Target, the bacterial PTS sugar transporter subunit IIA: MKLGEALNEKLIKIPLQKFEKKEIITEMIDVLTASGKIMDREKVLQAVLEREQMMSTGIGNSVAIPHGKSQGVQELVVALGITPQDVNFDALDGKPVRIVFMLVGPEKSSSVHIKMLSRISRLLNQSAFRKKLIDSKSGADVMQIIIDEEKLLEG

Starting minibinder: MSETEEERRRKIRTLFARIVALIKVDFESSPGGDRAEFLAWLEDIADEFSQDNEELKRVLRRVVRAVLSQ

Predicted starting complex, target first:
């Protein structure tokens, strides 16, 4: 599954309005509700918060990928948010975050979950792509940037 | 735009190691996972990250095994 197939403008928030880690995660859960696939928001929120406490998902390069598996979600869903300024996400490289991808799925989604995390990470390894996302002014722009970048990775 | 190929390879290796460590936490917190199947998935991902570079492929596969041996 391609990232551009999992996202749409309703699942993209630019700018995010919160700038503290836990509040950003909460804001991103609310963005995810636009998928129509969240059955129990509080269970999903708790799963993501618990996973984040085990090891930060701020993987470096201004990117965090808070995620979780929960009985409160029907299938894999993704949301994207861009912060208006650098935020402290306790990232593994000791640097701030600007790009937040949230990924949640049911407990039996490990294969799909891992593959989507990998795909997001491969895309976000490209510094030009990260800059385009950070400079974006709308969800429509972001959708086009993602679609174009995924085409470049395929060939 | 001034990034050298050596710098690019180091960044890929570093990011990949963080992704493997992150996914390892996910695997260890899930009940009943098949470790051999999980290793196969991570090695497939390592191959994708290598972008057909054989040296990078070997390096990333070593990272998978090193992270999982902890």
């Amino acid at each position: 599954m391609k990232l551009g197939e999992a996202l749409n403008e309703k699942l993209i928030k630019i700018p995010l309005q919160k700038f503290e880690k836990k509040e950003i995660i909460t804001e991103m859960i609310d963005v995810l509700t636009a998928s129509g696939k969240i059955m129990d928001r509080e269970k999903v929120l708790q799963a993501v918060l618990e996973r984040e406490q085990m090891m930060s998902t701020g993987i470096g390069n201004s990117v965090a990928i808070p995620h979780g598996k929960s009985q409160g979600v029907q299938e894999l869903v993704v949301a994207l948010g861009i912060t208006p300024q650098d935020v402290n996400f306790d990232a593994l490289d000791g640097k701030p975050v600007r790009i937040v991808f949230m990924l949640v799925g049911p407990e039996k989604s490990s294969s799909v979950h891992i593959k989507m995390l990998s795909r997001i990470s491969r895309l976000l390894n490209q510094s030009a792509f990260r800059k385009k996302l950070i400079d974006s002014k709308s969800g429509a722009d972001v959708m086009q940037i993602i679609i174009d970048e995924e085409k470049l990775l395929e060939g | 735009m001034s990034e050298t190929e050596e710098e690019r390879r180091r960044k890929i290796r570093t990011l990949f190691a963080r992704i493997v460590a992150l996914i390892k936490v996910d695997f260890e917190s899930s009940p009943g996972g098949d470790r051999a199947e999980f290793l196969a998935w991570l090695e497939d991902i390592a191959d994708e990250f290598s972008q057909d570079n054989e040296e990078l492929k070997r390096v990333l596969r070593r990272v998978v095994r090193a992270v999982l041996s902890q």

All structures and binding effects described here were computed, not measured.

## Round 1: Val25

The binder received glutamate in place of Val25, which had packed against the target's Arg51, Met54 and Met55. The swap was predicted to be severely harmful, leaving no reliable binding arrangement. A charge probably suited the two greasy methionines poorly, even with an arginine nearby.

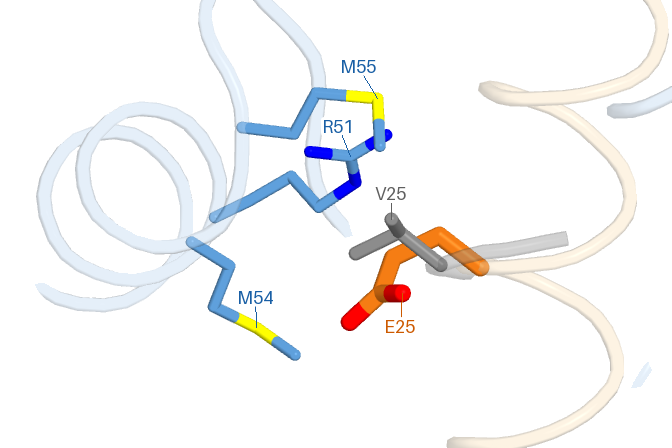
Glutamate in place of Val25 near Arg51, Met54 and Met55, with the old side chain gray, the new one orange and target residues blue. The close-ups each come from a single predicted structure, whose polar contacts are dashed; the text counts only contacts that most of the models share.

## Round 2: Ile19 and Ile23

Histidine went in place of Ile19, which touched the target's Ile59 and Ser121, and methionine in place of Ile23, which touched its Ile114. The pair was predicted to be harmful. Those contacts survived, and His19 added a hydrogen bond to Ser121, so the contacts alone did not explain the decline.

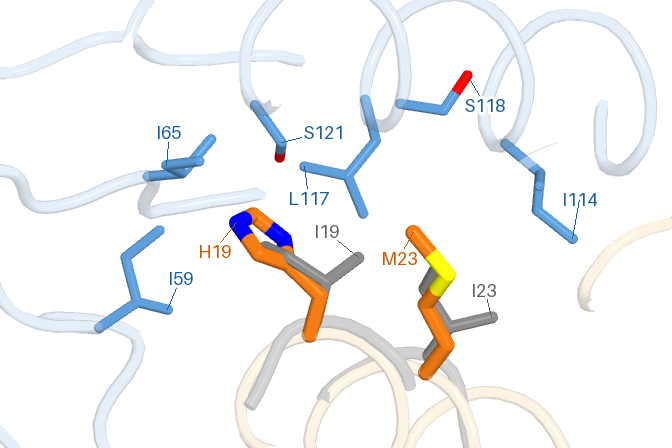
Histidine in place of Ile19 and methionine in place of Ile23, near target Ile59, Ile114 and Ser121.

## Round 3: Arg8

Next came threonine in place of Arg8, a first-helix residue with no lasting target contact. This was predicted to be harmless, though no improvement, and was not kept. Threonine did not engage the target either.

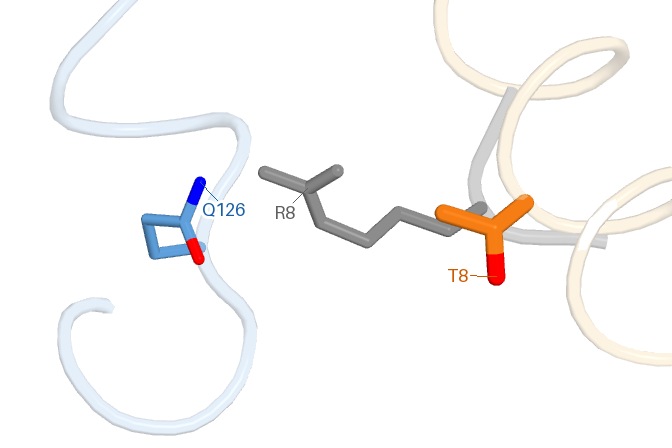
Threonine in place of Arg8, shown with target Gln126.

## Round 4: Val25 and Ile45

This round put proline in place of Val25, beside the target's methionines, and arginine in place of Ile45, which rested on target Ser118. The predicted effect was very harmful, and the complex could not be modelled with confidence. Proline may have disrupted the first helix, or arginine may have fitted badly on the second.

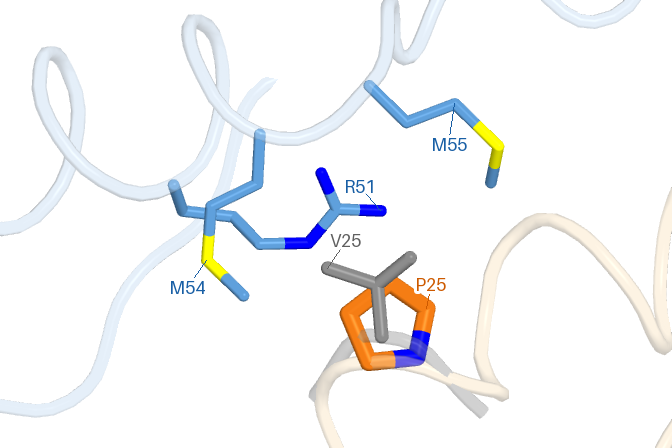
Proline in place of Val25, near target Arg51, Met54 and Met55.

## Round 5: Arg18 and Ser30

Arg18 hydrogen-bonded to the target's Ile59 backbone and lay against Leu92 and Asp93, while Ser30, in the binder's loop, hydrogen-bonded to target Lys69. Proline in place of Arg18, with arginine in place of Ser30, was predicted to be harmful. Pro18 only grazed Ile59, and Arg30 only brushed Ser110. Losing both hydrogen bonds plausibly outweighed the few contacts gained elsewhere.

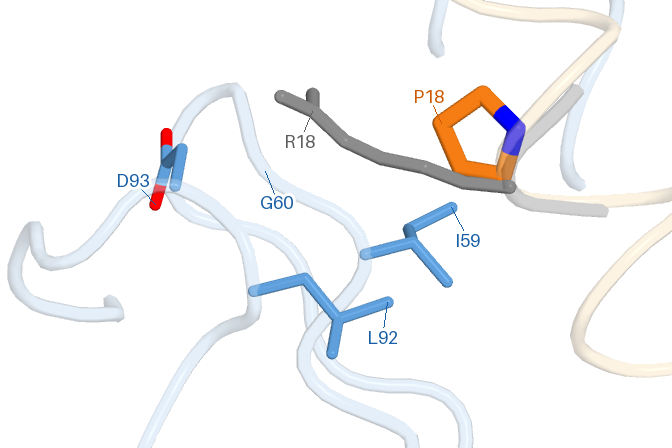
Proline in place of Arg18, near target Ile59, Leu92 and Asp93.

## Round 6: Ser29 and Trp41

Glutamine went in place of Ser29, which touched target Met54, and histidine in place of Trp41, which covered target Ser110, Ser111 and Ile114. Together they were predicted to be helpful, and this variant became the parent sequence for further swaps.

Gln29 still met Met54, His41 retained Ser111 and Ile114, and the binder's Ile45 now reached Ile114 too. A smaller ring may have let the second helix settle better, but neither swap was tested alone.

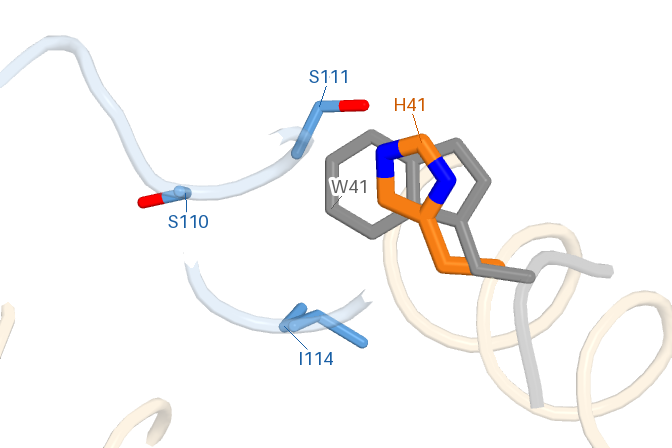
Histidine in place of Trp41, near target Ser110, Ser111 and Ile114.

## Round 7: Gln29

Tryptophan in place of Gln29, the neighbor of target Met54, was predicted to be harmful. The ring still touched Met54, but the binder's Ile45 lost target Ile114 and its Phe49 lost Ser118. The added bulk may have shifted how the binder sat.

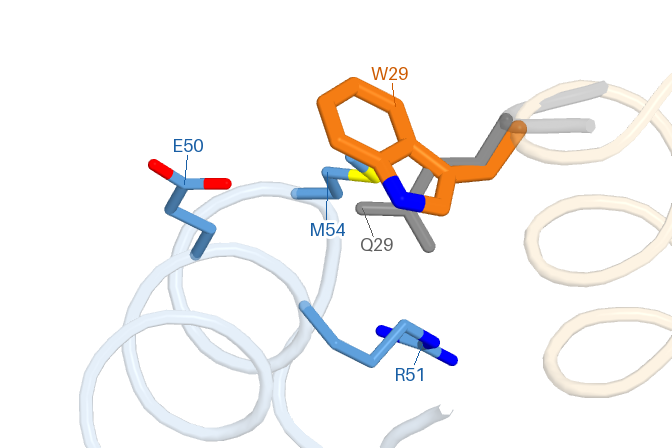
Tryptophan in place of Gln29, near target Glu50, Arg51 and Met54.

## Round 8: Phe49

On the second helix, Phe49 lay against the target's Ser118, Ser121 and Arg122. Glutamate in place of Phe49 was predicted to be harmless, and the parent sequence stayed as it was. Only the Arg122 contact remained. Either the ring contributed little, or a negative charge near arginine made up for it.

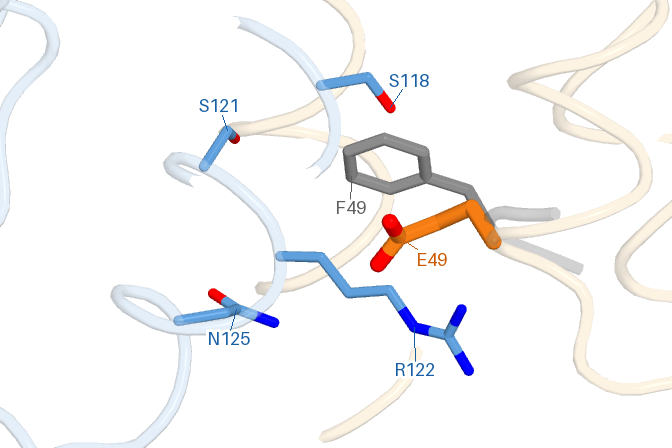
Glutamate in place of Phe49, near target Ser118, Ser121 and Arg122.

## Round 9: Ala21

Serine was tried in place of Ala21, which touched target Met55. The prediction was a harmless swap with no real gain, and it was not retained. Serine kept the contact, probably because it is similarly small, while the binder's Leu22 traded target His67 for Met55 and Ile59.

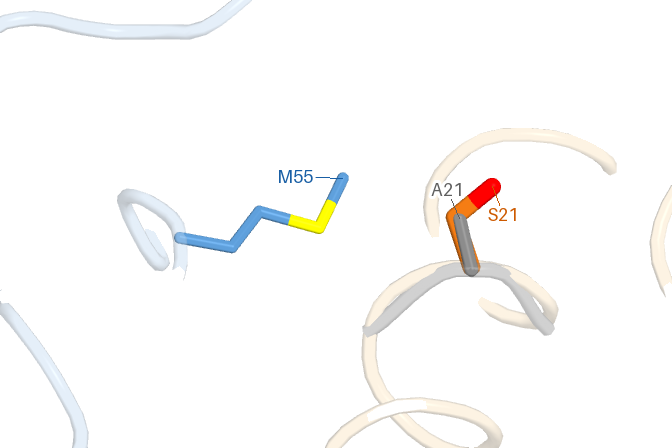
Serine in place of Ala21, beside target Met55.

## Round 10: Arg18 and Asp26

Leucine went in place of Arg18, the partner of the target's Ile59 backbone, and tyrosine in place of Asp26, which formed a salt bridge with target Arg51 and a hydrogen bond with His67. This was predicted to be severely harmful. No dependable complex emerged, perhaps because two polar anchors vanished at once.

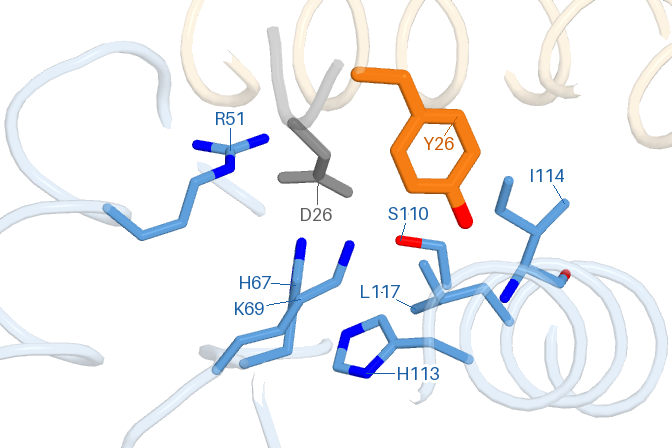
Tyrosine in place of Asp26, with the variant overlaid on the parent's pose, near target Arg51, His67 and Lys69.

## Round 11: Leu22 and Asp26

Leu22 packed against the target's Thr57 and His67 and hydrogen-bonded through its backbone to Arg51. Isoleucine in place of Leu22 was combined with glutamate in place of Asp26, which touched Arg51 and His67 too. The combination was predicted to be harmful.

Ile22 kept the hydrogen bond and Thr57 but exchanged His67 for Met55, Ile59 and Leu92. Glu26 held His67 while switching its salt bridge from Arg51 to Lys69. Several other contacts disappeared, suggesting that this site was sensitive to side-chain shape.

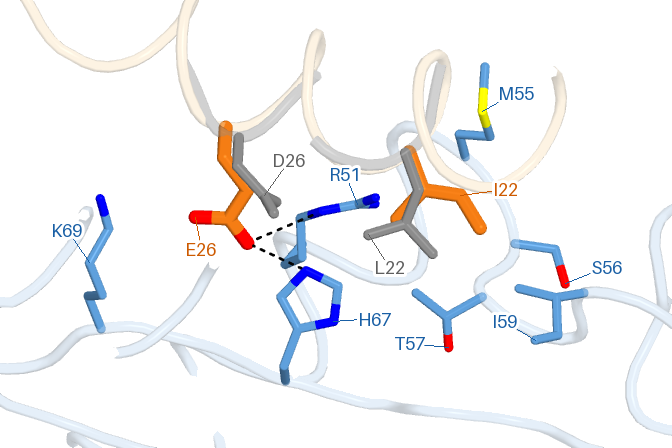
Isoleucine in place of Leu22 and glutamate in place of Asp26, near target Arg51, Thr57, His67 and Lys69.

## Round 12: Asp26 and Glu48

Glutamate in place of Asp26 was now paired with leucine in place of Glu48. The original residues formed salt bridges with target Arg51 and Arg122, respectively. Prediction rated the pair very harmful.

Glu26 bridged both Arg51 and Lys69 but lost His67, and Leu48 merely leaned on Arg122. Either loss could have mattered. In neither this round nor the previous one did the longer acid hold Arg51 and His67 together.

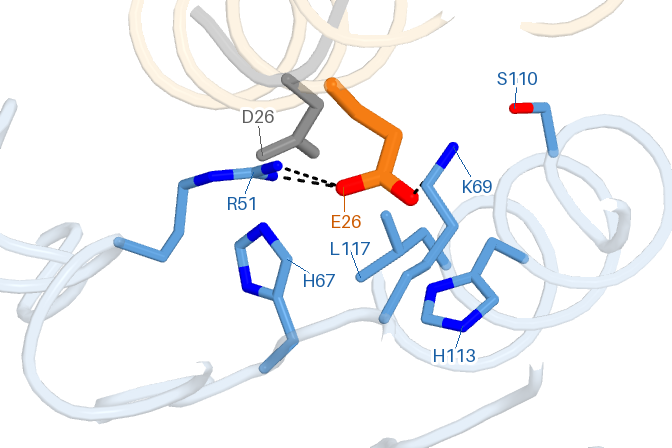
Glutamate in place of Asp26, near target Arg51, His67 and Lys69.

## Round 13: Ile12 and Ile45

The binder took threonine in place of Ile12, which grazed target Asn125, and alanine in place of Ile45, which packed against target Ile114 and Ser118. These swaps were predicted to be helpful, and both entered the parent sequence.

Thr12 hydrogen-bonded to Asn125, Ala45 only skimmed Ser118, and the binder's Arg18 and Leu22 gained packing against Ile59. The new bond or a closer fit could have been responsible, but the two swaps were not separated.

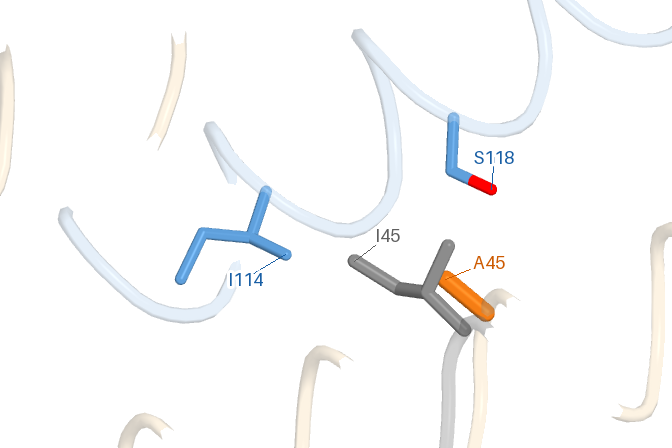
Alanine in place of Ile45, near target Ile114 and Ser118.

## Round 14: Gly33

Methionine in place of Gly33, a loop residue with no stable target contact, was predicted to be helpful and joined the parent sequence. Met33 packed against the target's Ser110, Ser111 and Ile114. The backbones of binder Ser30 and Pro31 also gained hydrogen bonds to Lys69 and Ser110, respectively. The flexible, nonpolar side chain probably filled open space and steadied the loop.

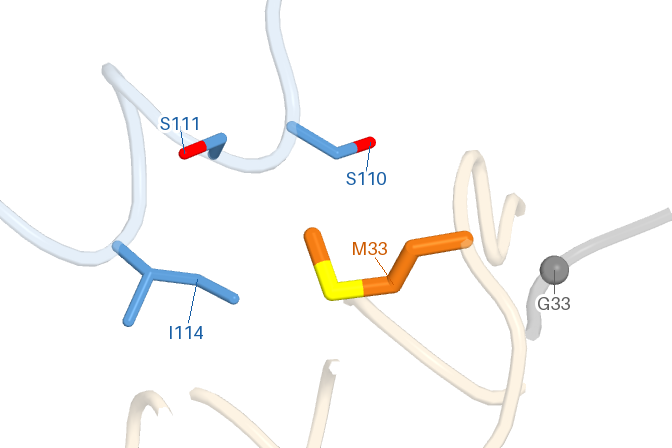
Methionine in place of Gly33, near target Ser110, Ser111 and Ile114.

## Round 15: His41

By now His41 hydrogen-bonded to target Ser111 and packed against both it and Ile114. Valine in place of His41 was predicted to be harmful. Valine touched only Ile114, and the binder's Met33 lost its own contact with that residue. A new salt bridge from binder Glu48 to target Arg119 apparently did not compensate.

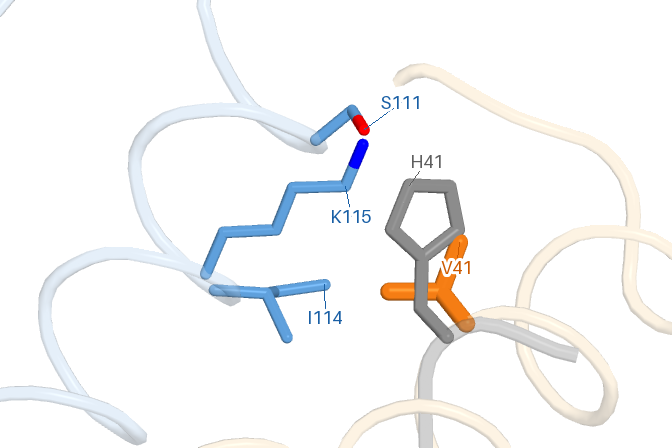
Valine in place of His41, near target Ser111, Ile114 and Lys115.

## Round 16: Ala21 and Met33

Phenylalanine went in place of Ala21, next to target Met55, and histidine in place of Met33, which covered target Ser110, Ser111 and Ile114. The result was predicted to be strongly harmful. Phe21 still touched Met55, but His33 made no lasting contact, and both loop backbone hydrogen bonds disappeared. Undoing the gains of round 14 was a likely cause, although phenylalanine may have contributed.

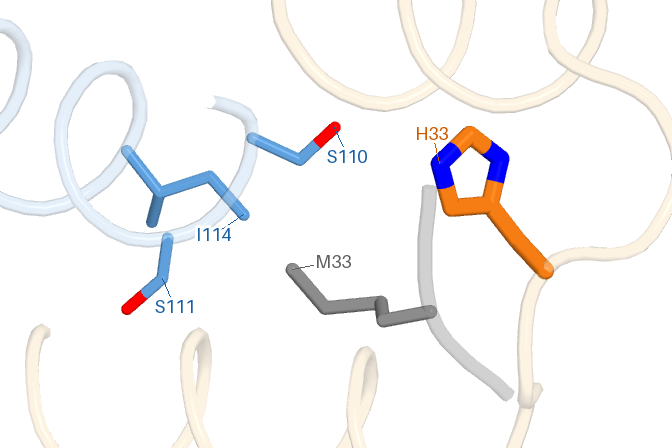
Histidine in place of Met33, near target Ser110, Ser111 and Ile114.

## What the predictions favored

The best design came from round 14 and carried Thr12, Gln29, Met33, His41 and Ala45. It was predicted to be far better than the starting binder, with a confidently modelled interface.

Final sequence: MSETEEERRRKTRTLFARIVALIKVDFEQSPGMDRAEFLAHLEDAADEFSQDNEELKRVLRRVVRAVLSQ

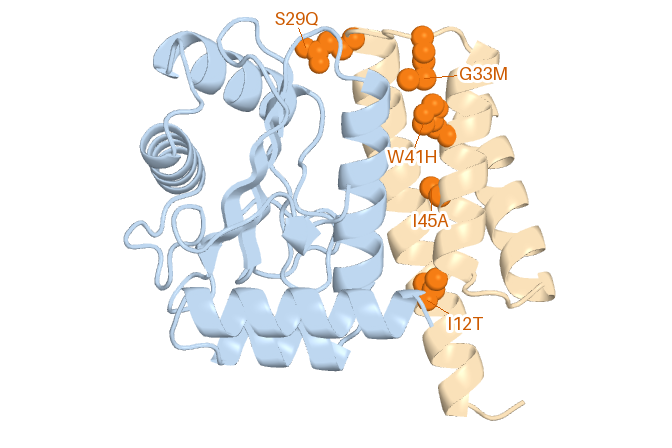
The whole final complex, with the target pale blue, the binder pale orange and the changed side chains as orange spheres.

On the binder's first helix, the predictions favored nonpolar packing: Leu15 and Ile19 against target Ile59, Leu22 against Thr57 and His67, Ile23 against Ile114 and Leu117, and Val25 against Met54 and Met55. Polar anchors accompanied it, with Thr12 meeting Asn125, Arg18 the Ile59 backbone, and the short acid Asp26 both Arg51 and His67. Most of these preferences rested on contacts or paired swaps.

Around the target's Ser110, Ser111 and Ile114, single swaps gave firmer support for a flexible, nonpolar methionine at binder position 33 and a hydrogen-bonding histidine at 41. Positions 8, 21 and 49 tolerated threonine, serine and glutamate, respectively. The predictions argued against a negative charge at 25 and a bulky ring at 29 and, less directly, against prolines in the first helix or replacing Asp26.